# Designing a minibinder against NusG

How does a small helical protein cover a patch where exposed aromatic rings lie among glycine-containing loops and charged side chains? It has to shield the nonpolar groups from water while leaving the polar ones either solvated or paired. This is the problem posed by our site on the transcription termination/antitermination protein NusG, from the Terrabacteria group.

Target sequence: MSQGQWYLLYVSSGREDRAKRNLEQRVKYMDAGDKIFSVVVPTTNEMEIRAGKRRTVVRKAFPGYIMVQMDLDEESWDIVRNTPGVAGFVSTGVKPTPLVEAEAKTILERMQDSPTEVKVAFQRGDSVRVTSGPFIDFIGKVEEVNAEKGKAIVALSLFGRETPVELDFLSVEKL

Starting minibinder, 74 residues: PSMFERFLIPFREHNPEISDKDAEDFRGMYRRLPGMTLEQRETFFSVVASNISPDNKDLLQMLEDLREDWYANN

Folding the sequences together gives this model.
Amino acid sequence: MSQGQWYLLYVSSGREDRAKRNLEQRVKYMDAGDKIFSVVVPTTNEMEIRAGKRRTVVRKAFPGYIMVQMDLDEESWDIVRNTPGVAGFVSTGVKPTPLVEAEAKTILERMQDSPTEVKVAFQRGDSVRVTSGPFIDFIGKVEEVNAEKGKAIVALSLFGRETPVELDFLSVEKL
Amino acid sequence: PSMFERFLIPFREHNPEISDKDAEDFRGMYRRLPGMTLEQRETFFSVVASNISPDNKDLLQMLEDLREDWYANN
Repeated sequence: MSQGQWYLLYVSSGREDRAKRNLEQRVKYMDAGDKIFSVVVPTTNEMEIRAGKRRTVVRKAFPGYIMVQMDLDEESWDIVRNTPGVAGFVSTGVKPTPLVEAEAKTILERMQDSPTEVKVAFQRGDSVRVTSGPFIDFIGKVEEVNAEKGKAIVALSLFGRETPVELDFLSVEKL
Repeated sequence: PSMFERFLIPFREHNPEISDKDAEDFRGMYRRLPGMTLEQRETFFSVVASNISPDNKDLLQMLEDLREDWYANN
């Protein structure tokens, strides 16, 4: 019934995916799938608007760490700690400290969620240039951002004064 | 003179802060409309209207006439 506990592993920042692959390969090679069940690189999804394009960007939630779900014994511990790219277990003293189940669940759920945070490349107060439409090449200051509609209100210098104009995120770029 | 140029005269009188450069930029915007989407064109006319007092009904009517003329010929 139990599916083992979740543990954190130290790895080099930027090498999380390599360490995951190495551990998965070693588990297969050592026929240890009955003890080591899952290896996860913790990430979050963020939405960015860059160069007029909307994209989801995957970020490392905990740089320098990966997670493993396993039954810990002398054999499984030895397999994990001797994996290339794995520096060791996060431990209390000499003994690996398992994640509390609720914490592990929260991390895993955040990886599967749609972006809960939209990161627009610009924000209120930024200077932007209009890249399409009748106001192309005008420069203005962002007054409001409506991420749900994908629109921004930009104060452009038109007709001798500051004129607020509603523009799509795709029609502006940060200076 | 074109309907646009006839509109521009009273528009500049209504907005005396419009420089010659501002007027030339305005001409450029108007000239680019055939390459725009419907939404972009309507945004353009809405922005022009926003620079006209609601009480200046004659100028607002001239703008609507300009808009209708543009669609009739494009």

All structures and binding outcomes here come from computation, not measurement. Each variant is compared with the reference, the best design up to that point, and every substitution is made in the binder.

## 1. E17R

E17R leaves predicted binding essentially unchanged and is not kept. The binder's loop residue Glu17 only grazes target Phe159, Gly160 and Arg161, whereas Arg17 rests against Gly160. Elsewhere, binder Asp22 and Asn51 lose their packing against target Phe159 and Arg161, respectively, so gains and losses may cancel.

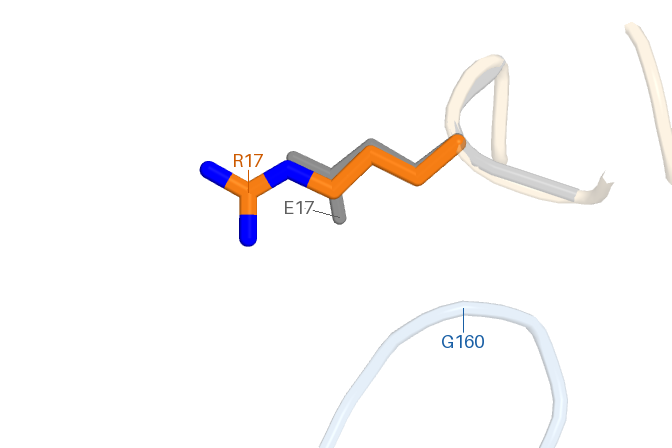
E17R near target Gly160, with the old binder laid onto the new pose, the old side chain in gray, the new in orange and the target in blue. The close-ups each come from a single predicted structure, whose polar contacts are dashed; the text follows the consensus of the predictions, so the two can differ.

## 2. E17D and D22Y

The pair E17D and D22Y is disfavored by the calculation. In the reference, Asp22 of binder helix 2 lies against target Phe159 and hydrogen-bonds to the backbone of Gly160. Tyrosine may be too bulky for that role, but the variant has no reliable pose, and the shortening at position 17 could also contribute.

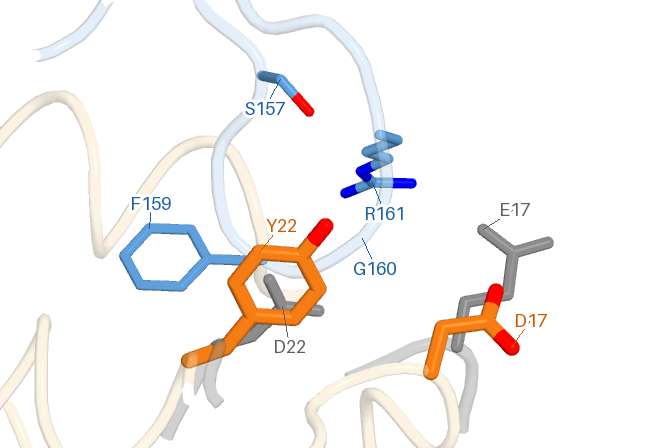
D22Y and E17D with target Ser157, Phe159, Gly160 and Arg161.

## 3. N15L and F44G

Together, N15L and F44G are predicted to weaken binding. In the binder loop, Leu15 trades asparagine's hydrogen bond to target Arg161 for packing against Phe159 and Arg161, while binder Asn51 moves a hydrogen bond from Arg161 to Thr163. In helix 3, Phe44 covers target Pro134 and Phe135, which Gly44 scarcely reaches. Glycine plausibly leaves a cavity and loosens the helix, although neither substitution is isolated.

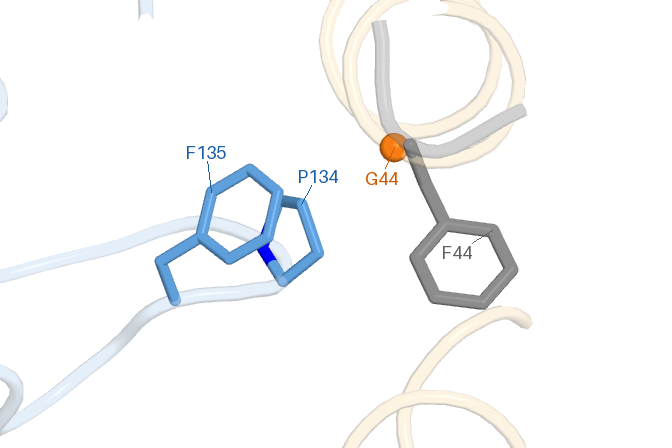
F44G beside target Pro134 and Phe135.

## 4. F44R

The predicted effect of F44R is strongly negative. The variant cannot be placed on the target with confidence. Since the original ring meets target Pro134 and Phe135, a likely cause is the cost of burying a charge against nonpolar groups.

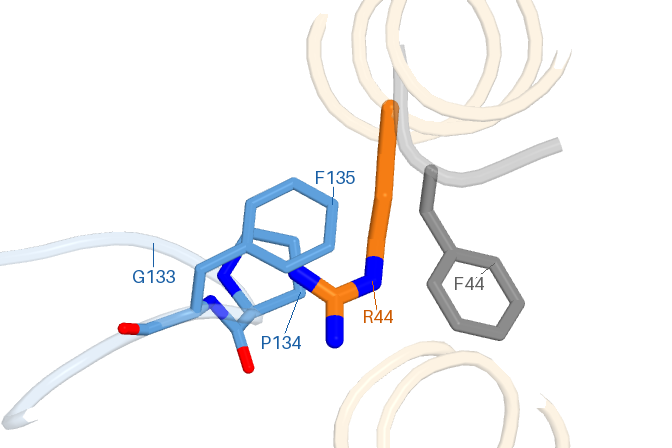
F44R with target Gly133, Pro134 and Phe135, the variant laid onto the earlier design's pose.

## 5. F11Y

F11Y is inferior by the score. Phe11, in binder helix 1, rests against target Phe159, and with tyrosine no dependable pose emerges. Only a hydroxyl has been added, which suggests that it lacks either room or a hydrogen-bonding partner.

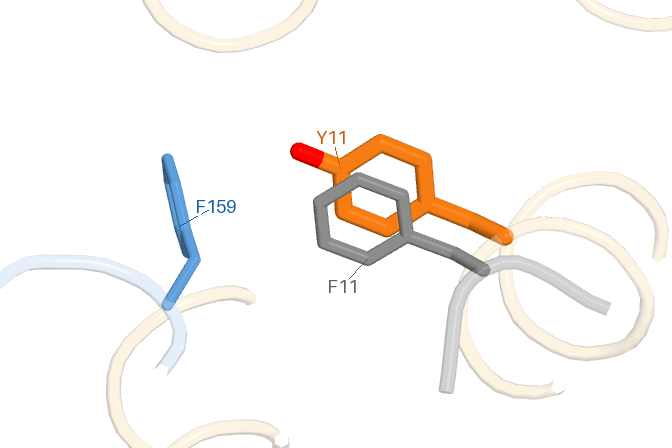
F11Y beside target Phe159.

## 6. F11L and F26L

Combining F11L with F26L is predicted to destabilize the complex. These binder rings reach target Phe159 from helices 1 and 2. Leucine is hydrophobic too, but smaller and not flat, so shape may matter here. The pose is uncertain, and the loss cannot be assigned to either position.

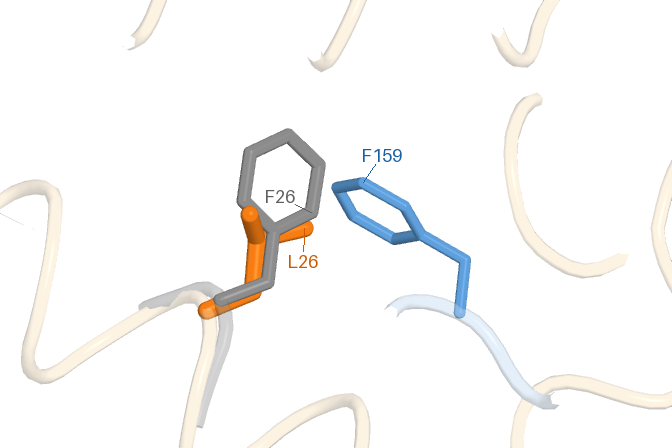
F26L beside target Phe159.

## 7. F11P

The calculation disfavors F11P. Pro11 makes no lasting contact with the target. Binder Ile18 also leaves target Phe159, Asp22 loses its hydrogen bond to target Gly160, and Met29 exchanges target Phe138 for Phe159. Proline, which has no backbone NH, may distort helix 1 as well as removing the aromatic ring.

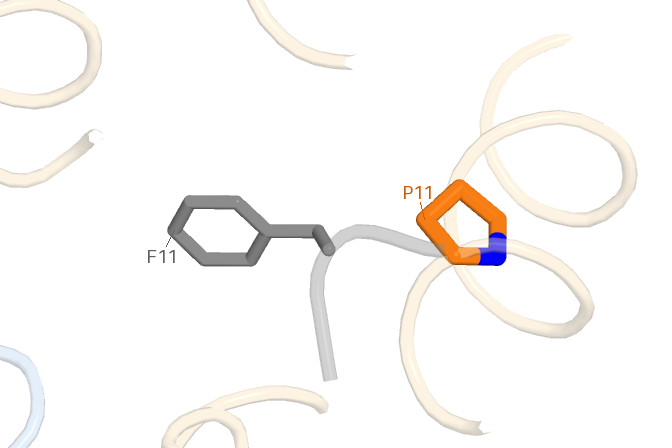
F11P, with the old binder laid onto the new pose.

## 8. L33Y

L33Y is far inferior by the score. Leu33, in binder helix 2, only brushes target Pro134, yet the variant yields no trustworthy pose. That light contact does not explain so large a loss; perhaps tyrosine crowds the interface or the binder's own helices.

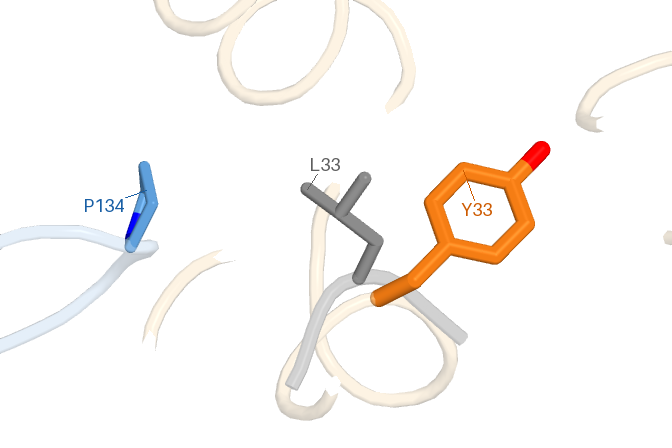
L33Y near target Pro134.

## 9. F11V

For F11V, the predicted effect is negative, and the starting design remains the reference. No clear pose is found. Valine is short, β-branched and a poor helix former, so it probably cannot reproduce the fit of Phe11 against target Phe159.

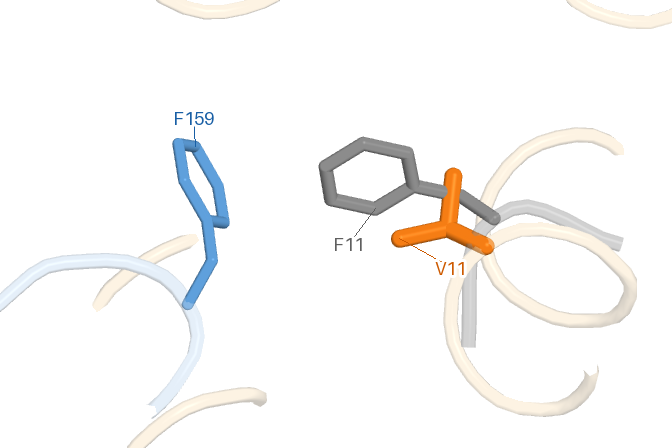
F11V beside target Phe159.

## 10. I18M

I18M is predicted to strengthen binding and becomes the reference. Both side chains contact target Phe159 from a binder loop, but unbranched, flexible methionine may adapt better to the ring. Binder Asn51 also gains a hydrogen bond to target Thr163, which could reflect a small adjustment of the interface.

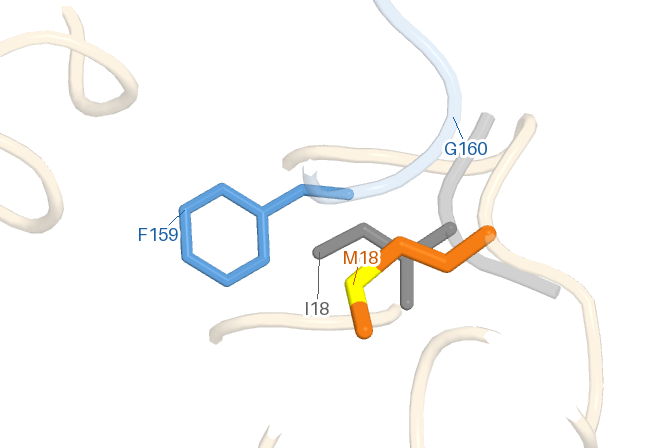
I18M with target Phe159 and Gly160.

## 11. E39D

The calculation is indifferent to E39D, so the reference stands. Glu39, in binder helix 3, forms a salt bridge with target Lys151 that the shorter Asp39 does not maintain. The bridge seems to contribute little, as is common when water competes for both charges.

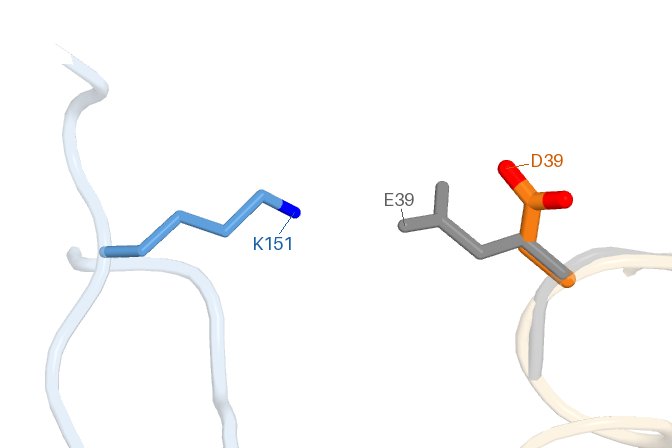
E39D near target Lys151.

## 12. I9L and E39D

With I9L and E39D together, the predicted effect is neutral, and neither is kept. Position 9 in binder helix 1 has no persistent target contact with either side chain. The salt bridge to target Lys151 again disappears without evident cost.

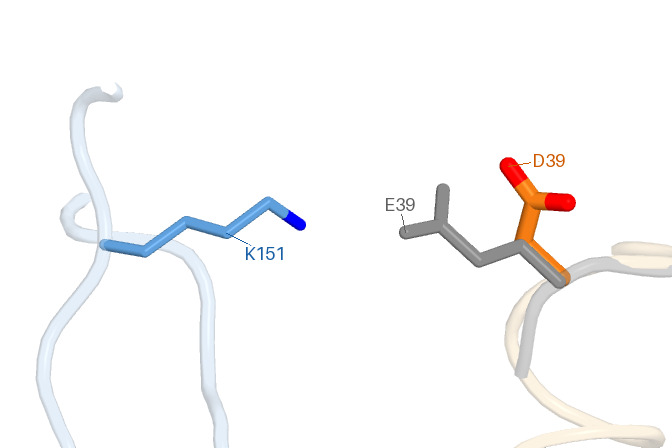
E39D with target Lys151.

## 13. N15W and F44L

The variant carrying N15W and F44L is predicted to weaken binding. Binder Asn15 only skims the target in this reference, while Trp15 lies against target Phe159. Leu44 keeps target Pro134 but loses Phe135.

Other binder residues shift too. At target Phe159, Val48 gains packing and Asp22 a backbone hydrogen bond, but Phe11 loses contact. Glu17 and Met36 also withdraw from target Gly160 and Gly133, respectively. Tryptophan may displace Phe11, leucine may be too small, or both.

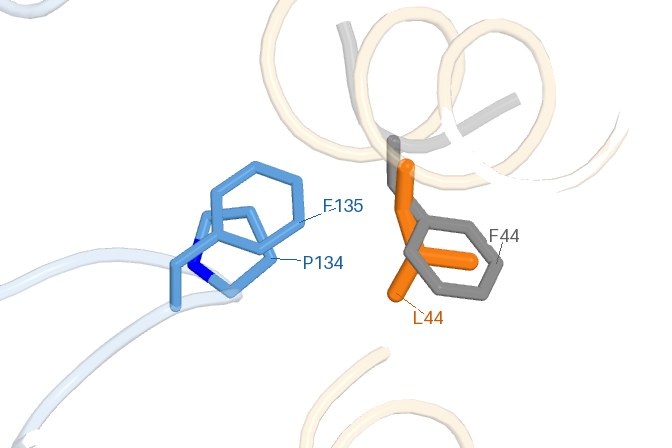
F44L beside target Pro134 and Phe135.

## 14. W70F

W70F is level with the reference by the score and is set aside. Neither ring engages the target from binder helix 4. Binder Arg32 loses its packing against target Ile136, with no apparent penalty.

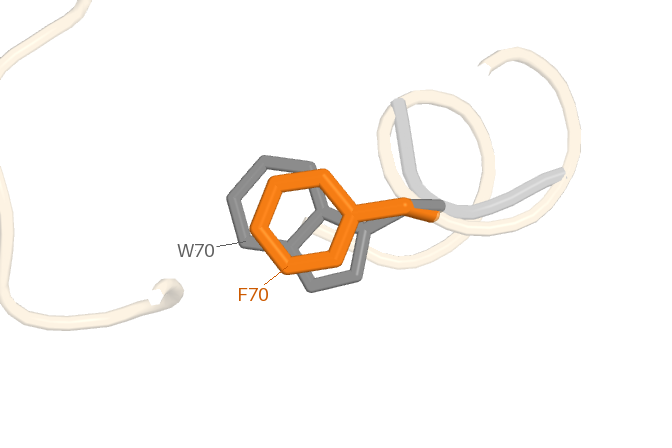
W70F, with no target residue close enough to draw.

## 15. M36S and E39D

M36S with E39D is strongly favored by the calculation, and both join I18M in the new reference. The binder's loop residue Met36 lies against target Gly133 and Pro134, whereas the small, polar Ser36 hardly meets them. Asp39 now retains the salt bridge to target Lys151. Binder Met29 gains packing against target Leu158 and Phe159, and Arg32 against Pro134, although Asn51 loses its hydrogen bond to target Thr163.

Removing bulk may let helix 2 settle closer to the target. E39D alone is neutral, which points toward M36S, but serine is not tested alone and may need its partner.

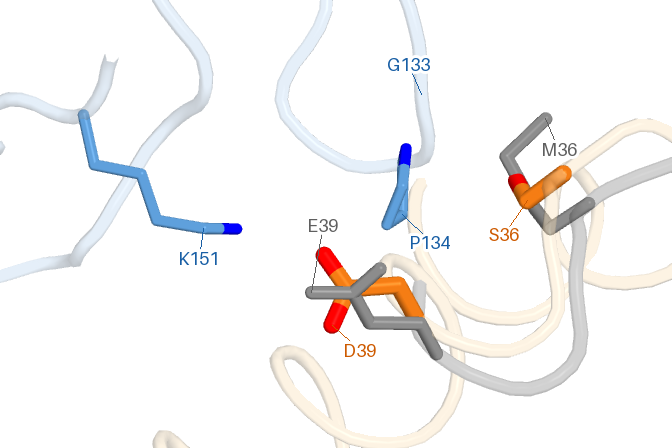
E39D and M36S with target Gly133, Pro134 and Lys151.

## 16. N51Q

N51Q makes no appreciable difference to predicted binding and is not adopted. Asn51, in binder helix 3, touches target Phe159 and Arg161 and hydrogen-bonds to the latter. The longer Gln51 keeps only the Phe159 contact, suggesting that those with Arg161 are dispensable.

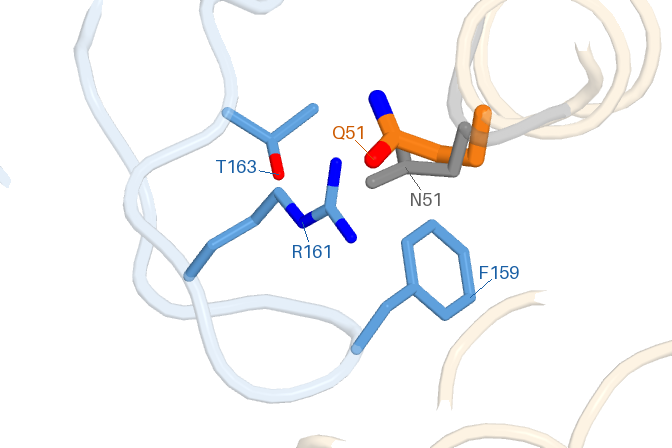
N51Q with target Phe159, Arg161 and Thr163.

## What the target asks of a binder

The best design carries I18M, M36S and E39D. It is far superior to the start by the score, and its interface is predicted with confidence.

Final sequence: PSMFERFLIPFREHNPEMSDKDAEDFRGMYRRLPGSTLDQRETFFSVVASNISPDNKDLLQMLEDLREDWYANN

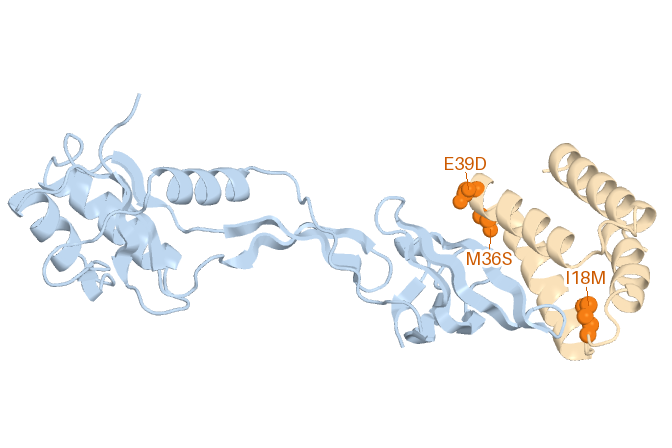
The final complex, with the target pale blue, the binder pale orange and the side chains that differ from the start as orange spheres.

The predictions favor closely fitted nonpolar cover for two regions of the target. Target Phe159 is surrounded by binder Phe11, Met18 and Phe26. Phenylalanine outperforms every replacement tried at 11, and methionine is preferred to isoleucine at 18. The patch at target Pro134 and Phe135 is covered by binder Phe44, with Leu33 and Val47 alongside, and Met29 spans both regions.

At the edges, the favored design keeps hydrogen bonds from binder Asp22 and Arg32 to the target backbone, and pairs a small serine at 36 with a short acid at 39, facing target Lys151. Binder positions 9, 17, 51 and 70 each tolerate a substitution without benefit. The predictions argue against arginine at 44, tyrosine at 33 and replacing Phe11. Less certainly, because the evidence comes from paired substitutions, they also discourage shrinking Phe26 or Phe44 and enlarging Asp22.